The target is a putative phosphoesterase or phosphohydrolase from Mesotoga. Its binding site consists largely of loops, flanked by helix and strand segments, and is rich in histidine, lysine and arginine.

Target sequence: MKVFFISDTHFDHKNIIAYTSRPFPDVETMNQKLIDRWNETVAEGDLVYFLGDFCMRPKQNARRFRRLLNGSIILIKGNHDGKAAIYLEAGFLEVHKRLVIEHPERNDVKILLTHRAQPNPGADIALNIHGHIHDSALSGENYTGRYFNVSVENIGYRPVELRRLLELAGI

The binder is an acidic, 68-residue minibinder that meets this site mainly through its first helix and third strand.

Starting sequence: RVRVYVARRDGRVYLVHSDGDDDDIYELDEDEVPYYVAEYEDEGIEVIYDPNYLDDPDDLDDLDDLDQ

Co-folded model of the target and the binder:
Amino acid sequence: MKVFFISDTHFDHKNIIAYTSRPFPDVETMNQKLIDRWNETVAEGDLVYFLGDFCMRPKQNARRFRRLLNGSIILIKGNHDGKAAIYLEAGFLEVHKRLVIEHPERNDVKILLTHRAQPNPGADIALNIHGHIHDSALSGENYTGRYFNVSVENIGYRPVELRRLLELAGI
Amino acid sequence: RVRVYVARRDGRVYLVHSDGDDDDIYELDEDEVPYYVAEYEDEGIEVIYDPNYLDDPDDLDDLDDLDQ
């Protein structure tokens, strides 16, 4: 079982393409490219932590897109995600506001999963994996931790594997 | 009948999708608002700028339903 991270797919959100300058000509192409890249990367037995902003109009679209994606998916809720019941009924494994996981080889090393980067994640948090800011950078002295942005714009529009992510983050 | 409201409370902006039975409330950053509103306007859904739509103290209780 491999573990992956991704956020901010914004499935079926036409105007996200212009807002974040995504390299797709229309929403149908964006949706299909995101599905294809996900399924090329994630096998059915794998786990994905999705760090928020899954789709537009989740009452109709959460099930529509969930059924097309490989693997088990745990949602870390973002600012444009609907109620947890929508995603659980659509076949998401779990829904959280935030989650702490352990480093796979060092159980004393903790990793924080949130949609928005937390300014002060705590002395015991080695890394805050987050989304929300797309291809922007965290700014200001208020961010005291170590961070990794998994918004699709920052990770090549495909899920990133945990061990690769930790290597890139210097953990 | 489906309507969308753009509301403001405590310096934050919200998009509220209302189908007559339930309201779904989404907190947005200011610069996101046009890109979500455009989606609904493209579908012919009425978008109403009502800064006081969420003034009832209980209106945001649903945002706290997700405690795991």

All structures and binding effects described here are computed predictions, and none is an experimental measurement. Each candidate carries one or two swaps in the binder and is compared with the working design, the best sequence up to that point.

## Candidate 1: His17Glu/Leu66Thr

Binder His17, on strand 2, has no lasting target contact, while loop residue Leu66 rests against target Lys77, Val95, His96 and Lys97. After His17Glu/Leu66Thr, the binder shows a predicted gain in affinity and becomes the working design. Glu17 grazes target Arg57, and Thr66 gives up the leucine's contacts. An acid near arginine may help, but neither swap can be credited alone.

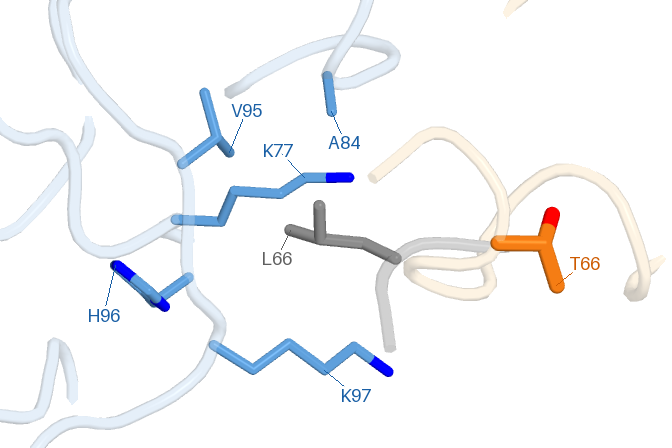
Leu66Thr, with the old side chain in gray, the new one in orange, and target Lys77, Ala84, Val95, His96 and Lys97 in blue. Here and below, any dashes link polar atoms that lie close in one sampled model; the discussion ignores those that don't recur across predictions.

## Candidate 2: Tyr26His

Binder Tyr26, on strand 3, lies against target Pro58, His80, Asp81 and Gly82. Introducing Tyr26His lowers predicted affinity. Histidine keeps the first two contacts and hydrogen-bonds to the target His80 backbone, but its smaller ring probably covers too little of this loop.

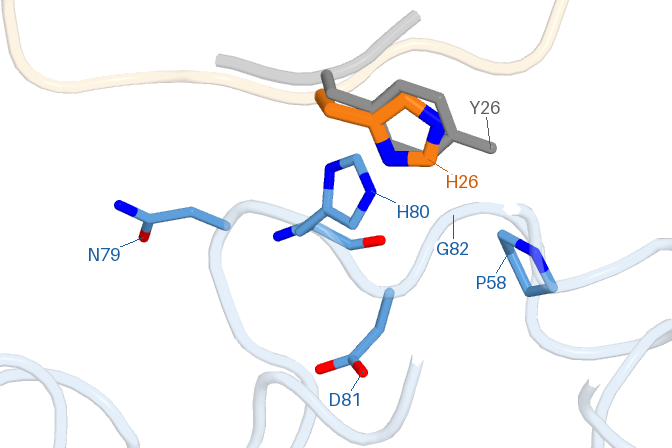
Tyr26His beside target Pro58, His80, Asp81 and Gly82.

## Candidate 3: Asp42Leu

On binder helix 1, Asp42 leans on target Lys14 and forms a salt bridge with it. Asp42Leu impairs modelled binding. Leucine only brushes target Asn15, and the lost charge pair is the likely cost.

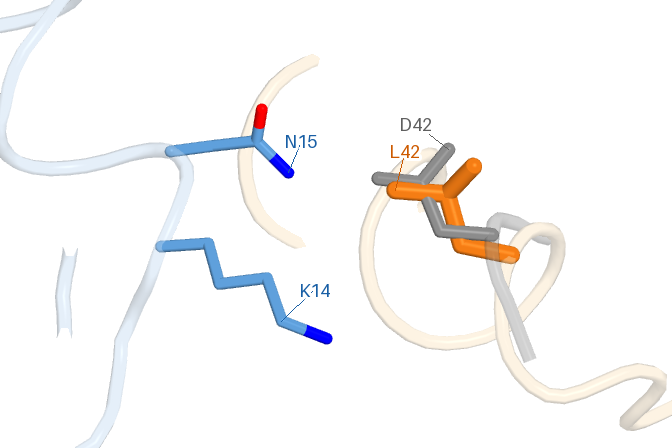
Asp42Leu with target Lys14 and Asn15.

## Candidate 4: Asp23Glu/Asp67Leu

Binder Asp23, on strand 3, and loop residue Asp67 make glancing contact with target Lys83 and Leu88, respectively. After Asp23Glu/Asp67Leu, predicted affinity is about level with the working design, and neither swap is kept. Glu23 still skims target Lys83 and Leu67 just reaches target Val95, so both remain peripheral.

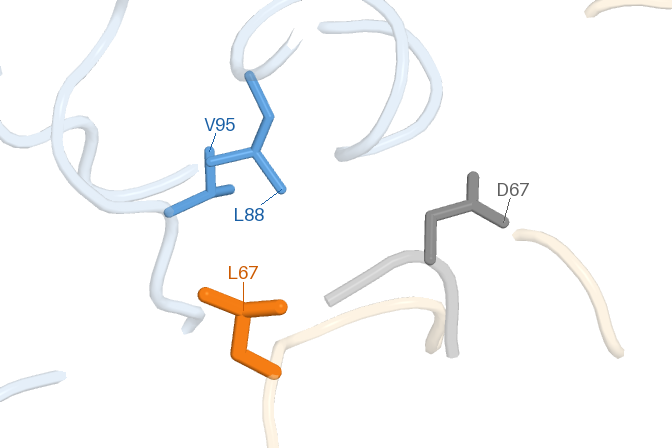
Asp67Leu near target Leu88 and Val95, with the old binder overlaid on the new pose.

## Candidate 5: Glu39Ala/Tyr40Ala

On binder helix 1, Glu39 nestles among target His13, Lys14, Asn15 and Met56, hydrogen-bonding to the Lys14 and Asn15 backbone and the Asn15 side chain. Its neighbour Tyr40 contacts target Met56 and Arg57. Introducing Glu39Ala/Tyr40Ala sharply lowers predicted affinity, and the binder can no longer be placed reliably. The alanines presumably remove both a polar anchor and nearby packing, though their shares cannot be separated.

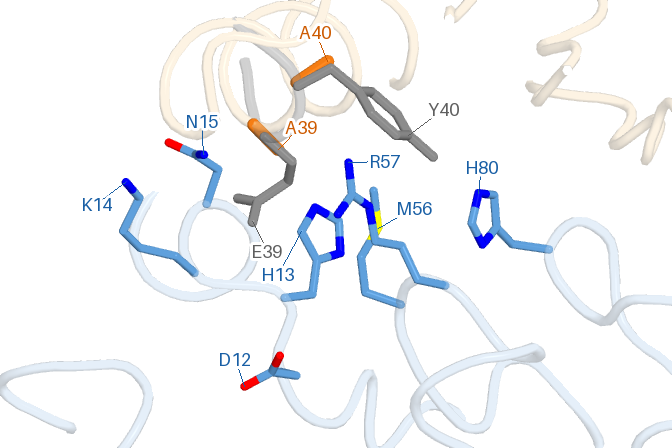
Glu39Ala/Tyr40Ala overlaid on the earlier pose, near target His13, Lys14, Asn15, Met56 and Arg57.

## Candidate 6: Leu63Val

Leu63, on binder helix 2, lightly touches target Lys77. Leu63Val hardly moves modelled binding and is not retained. Valine makes no persistent contact, suggesting that this side chain contributes little.

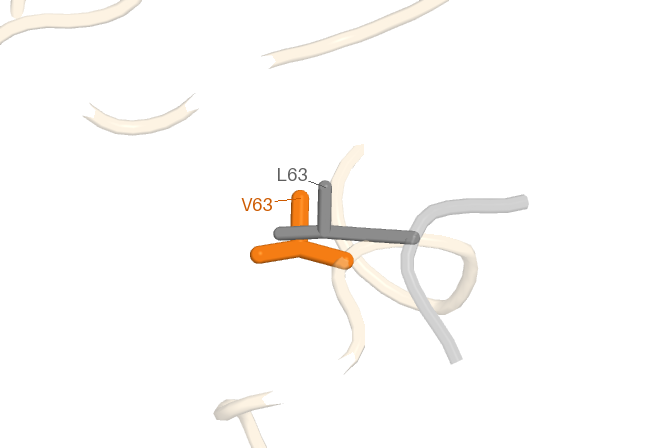
Leu63Val, with no target residue close enough to be drawn.

## Candidate 7: Glu39Trp

Binder Glu39 holds target Lys14 and Asn15 through hydrogen bonds. After Glu39Trp, the binder shows a large predicted loss in affinity, and its placement becomes uncertain. The bulky indole probably cannot replace a carboxylate that accepts hydrogen bonds from the target backbone.

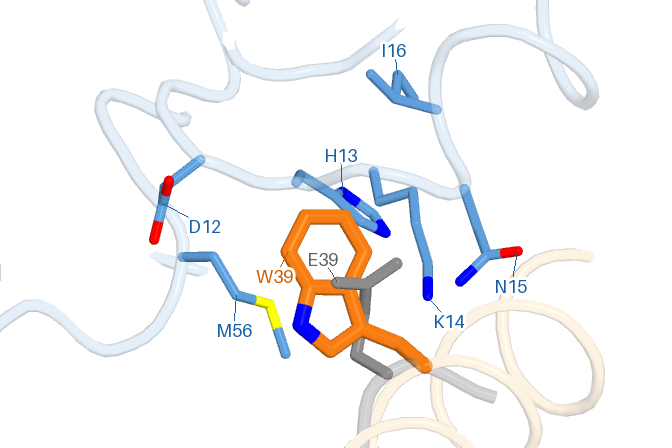
Glu39Trp overlaid on the earlier pose, near target His13, Lys14, Asn15 and Met56.

## Candidate 8: Tyr35Glu

Tyr35, on binder helix 1, sits against target Asn15 and Tyr19, and its backbone hydrogen-bonds to target His13. Introducing Tyr35Glu lowers computed affinity. The new residue hydrogen-bonds to target His13 and Asn15, but both it and binder Glu32 lose their packing against target Tyr19. Polar contacts apparently do not repay the loss of the ring.

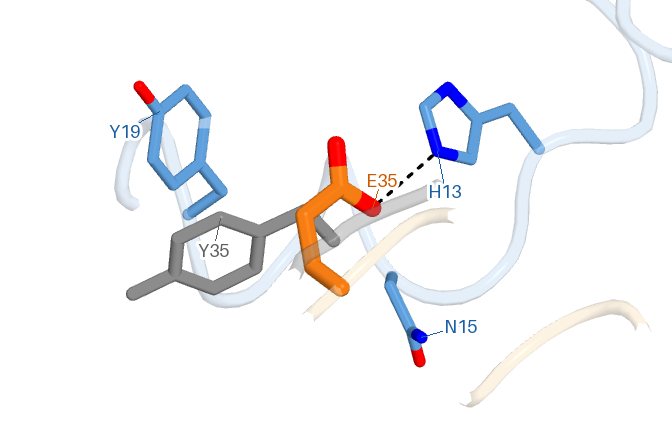
Tyr35Glu with target His13, Asn15 and Tyr19.

## Candidate 9: Glu27Val/Tyr35Asp

Binder Glu27, on strand 3, grazes target Asn79, while binder Tyr35 covers target Asn15 and Tyr19. Glu27Val/Tyr35Asp severely impairs predicted binding. No dependable bound structure emerges, so contacts cannot explain the result, although the missing aromatic ring may contribute.

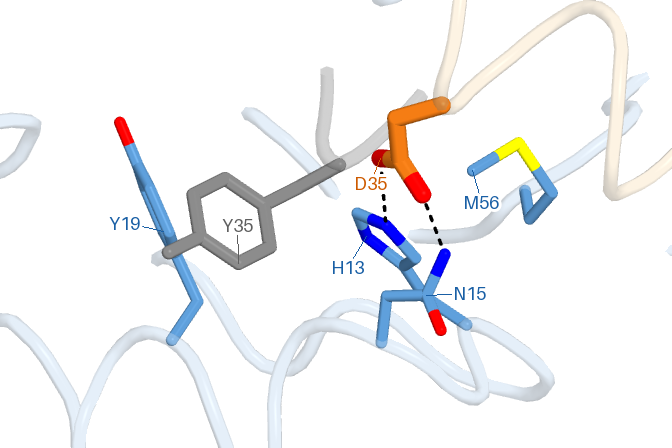
Tyr35Asp, one swap of the pair, with target His13, Asn15, Tyr19 and Met56.

## Candidate 10: Glu17Gln

Binder Glu17 lies just within reach of target Arg57. After Glu17Gln, the binder shows a predicted loss in affinity relative to the working design. Glutamine makes the same faint contact with a similar shape but no charge, which suggests that electrostatic attraction matters here.

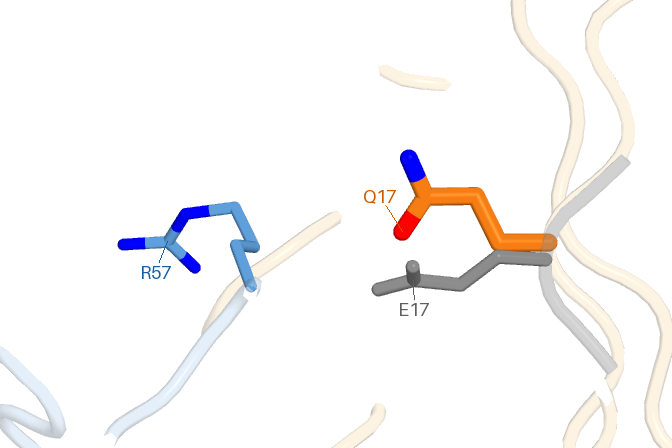
Glu17Gln beside target Arg57.

## Candidate 11: Tyr35Asp

Binder Tyr35, which rests on target Asn15 and Tyr19, now changes to aspartate alone. Introducing Tyr35Asp lowers predicted affinity. Like glutamate, aspartate hydrogen-bonds to target His13 and Asn15 but abandons Tyr19. The loss is smaller than in candidate 9, implying that Glu27Val adds harm in that pair.

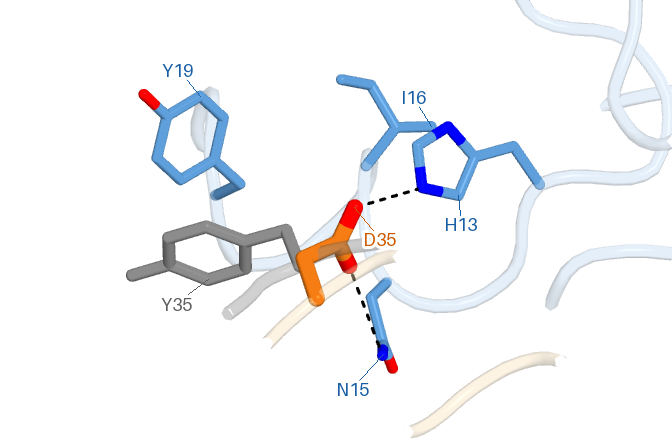
Tyr35Asp with target His13, Asn15, Ile16 and Tyr19.

## Candidate 12: Asp24Gln

Asp24, on binder strand 3, lies against target Lys59 in a salt bridge. Asp24Gln leaves modelled binding about the same, so the working design keeps aspartate. Glutamine touches target Lys59, Lys83 and Ile86 and hydrogen-bonds to the Lys83 backbone. These gains may be offset by losing the salt bridge and the hydrogen bond from binder Tyr36 to target His10.

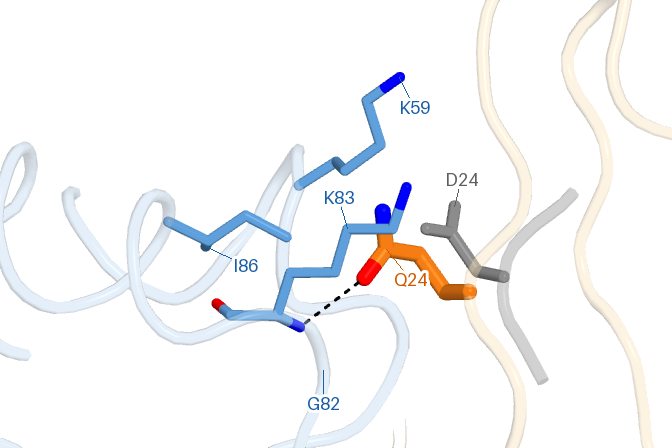
Asp24Gln with target Lys59, Gly82, Lys83 and Ile86.

## Candidate 13: Glu39Arg

Binder Glu39 hydrogen-bonds to the target backbone at Lys14 and Asn15. After Glu39Arg, predicted affinity falls far below that of the working design, with no trustworthy bound arrangement. Arginine, a long, positive hydrogen-bond donor, is probably mismatched to backbone amides beside a lysine.

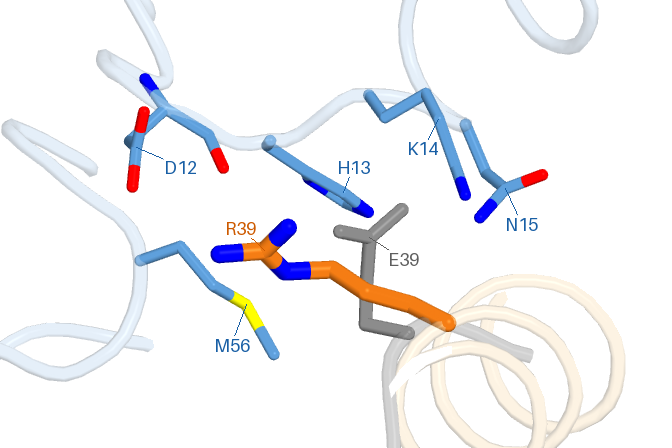
Glu39Arg overlaid on the earlier pose, near target His13, Lys14, Asn15 and Met56.

## Candidate 14: Glu27Arg

Binder Glu27 has only marginal contact with target Asn79. Introducing Glu27Arg lowers expected affinity. The new positive charge sits near target Arg116, making repulsion a likely cause.

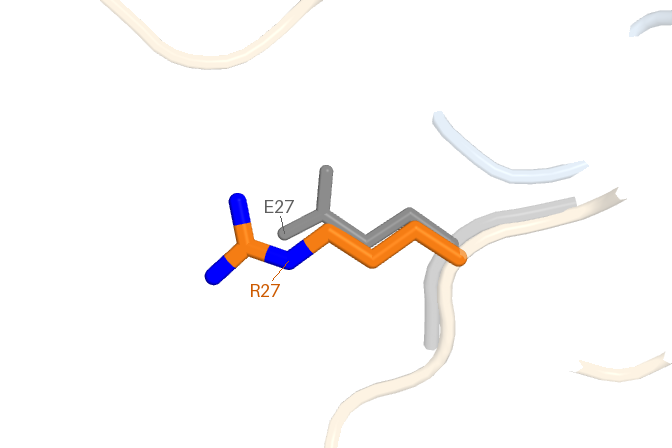
Glu27Arg, with no target residue close enough to be drawn.

## Candidate 15: Glu32Asp

Glu32, on binder helix 1, presses against target Tyr19 and lies near the like charge of target Asp53. Glu32Asp impairs predicted binding. Aspartate trades that packing for a hydrogen bond to target Tyr19, while binder Asp31 loses its own bond to that residue. The longer side chain seems to fit better.

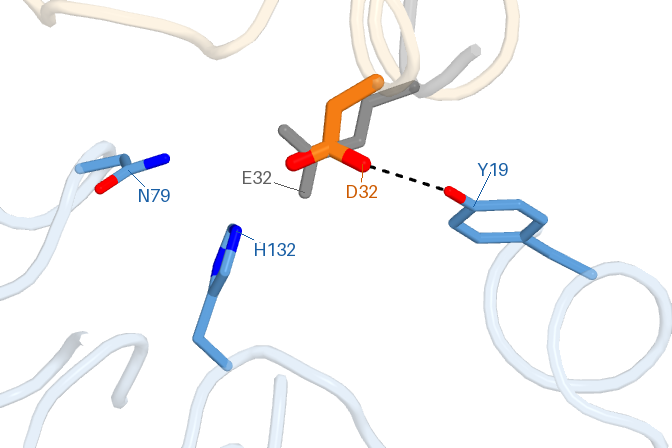
Glu32Asp with target Tyr19, Asn79 and His132.

## Candidate 16: Ile45Asp

Ile45, in a binder loop, brushes target Arg57. After Ile45Asp, computed affinity roughly matches the working design, and the swap is dropped. Aspartate finds no stable partner, which may be why the extra charge brings no benefit.

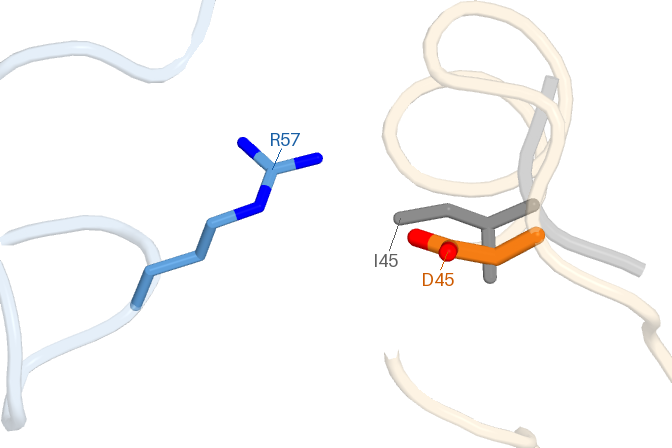
Ile45Asp near target Arg57.

## Candidate 17: Asp31Pro

Asp31, early in binder helix 1, hydrogen-bonds to target Tyr19. Introducing Asp31Pro keeps predicted affinity about the same, and the working design stands. Proline retains only a light touch on that tyrosine. The bond may be dispensable, and proline is often tolerated in a helix's first turn.

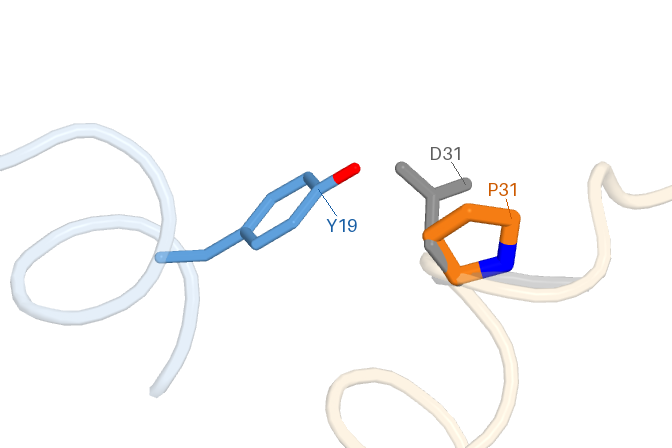
Asp31Pro beside target Tyr19.

## Candidate 18: Glu39Asp

Binder Glu39 contacts target His13, Lys14, Asn15 and Met56. Glu39Asp improves predicted binding and enters the working design. Aspartate preserves these contacts and the hydrogen bonds, while binder Asp31 and Tyr35 gain packing against target Tyr19 and Ala18, respectively. The shorter acid may let helix 1 settle closer.

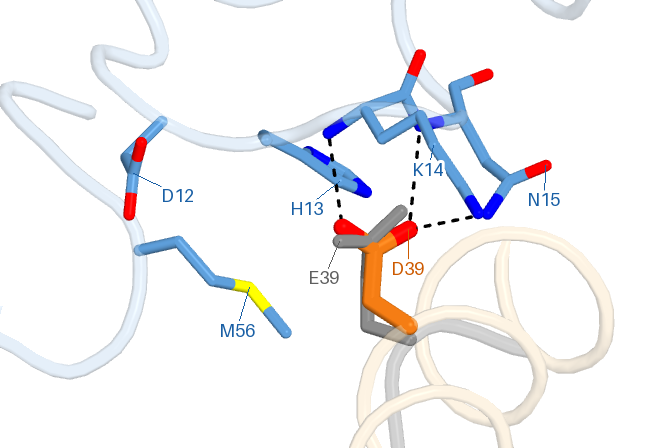
Glu39Asp with target His13, Lys14, Asn15 and Met56.

## Candidate 19: Asp24Gln

In the working design that now carries Asp39, binder Asp24 forms a salt bridge with target Lys59. After Asp24Gln, the binder shows a predicted gain in affinity, and the swap is kept. Glutamine makes the same contacts as in candidate 12, but this time binder Tyr36 retains its bond to target His10. Binder Glu17 and Ile45 also close on target Arg57, and the binder's Glu27 backbone bonds to target Asn79. The swap's value thus appears to depend on the residue at binder position 39.

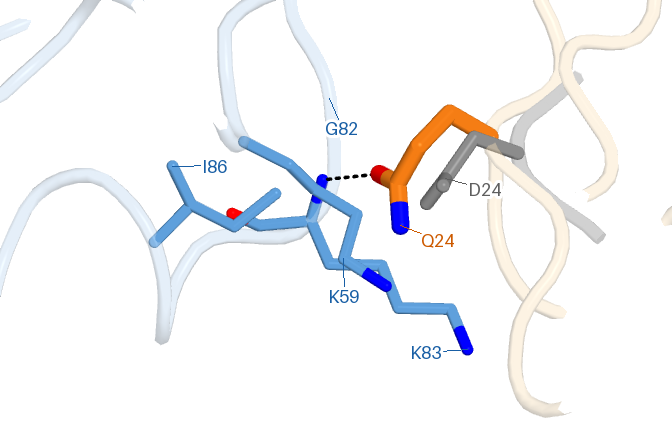
Asp24Gln with target Lys59, Gly82, Lys83 and Ile86.

## The resulting design and the target's preferences

The best design is candidate 19, carrying His17Glu/Asp24Gln/Glu39Asp/Leu66Thr. It is predicted to bind far better than the start, with a confidently modelled interface.

Final sequence: RVRVYVARRDGRVYLVESDGDDDQIYELDEDEVPYYVADYEDEGIEVIYDPNYLDDPDDLDDLDDTDQ

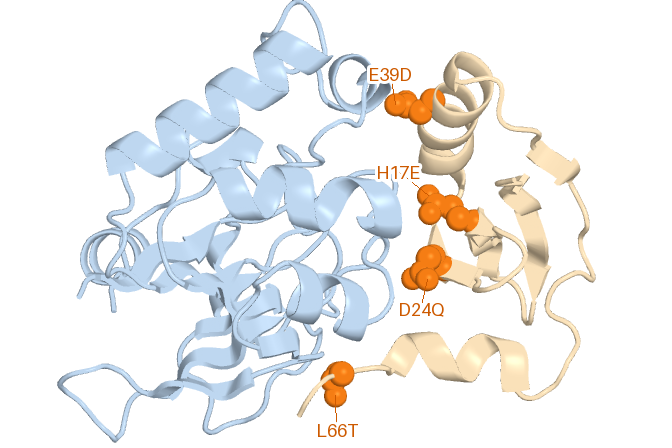
The whole final complex, with the target in pale blue, the binder in pale orange and the side chains that differ from the start as orange spheres.

The predictions favor an interface built on binder helix 1. Position 39 calls for an acid, preferably aspartate, to engage the target backbone at Lys14 and Asn15. Binder Tyr35 and Glu32 supply the ring and reach to cover target Tyr19, and binder Asp42 pairs with target Lys14. Binder Tyr36 and Tyr40 flank target Met56, though neither is tested alone.

On the binder's strands, the predictions favor tyrosine at 26 against the target His80 loop, a negative charge at 17 near target Arg57 and, once Asp39 is present, glutamine at 24. Binder positions 23, 31, 45, 63 and 67 tolerate the swaps tried. The changes predicted to weaken binding, and so to avoid, are bulky or positive residues at 39, acids at 35, shorter side chains at 26 or 32, loss of charge at 17 or 42, and a positive charge at 27 near target Arg116.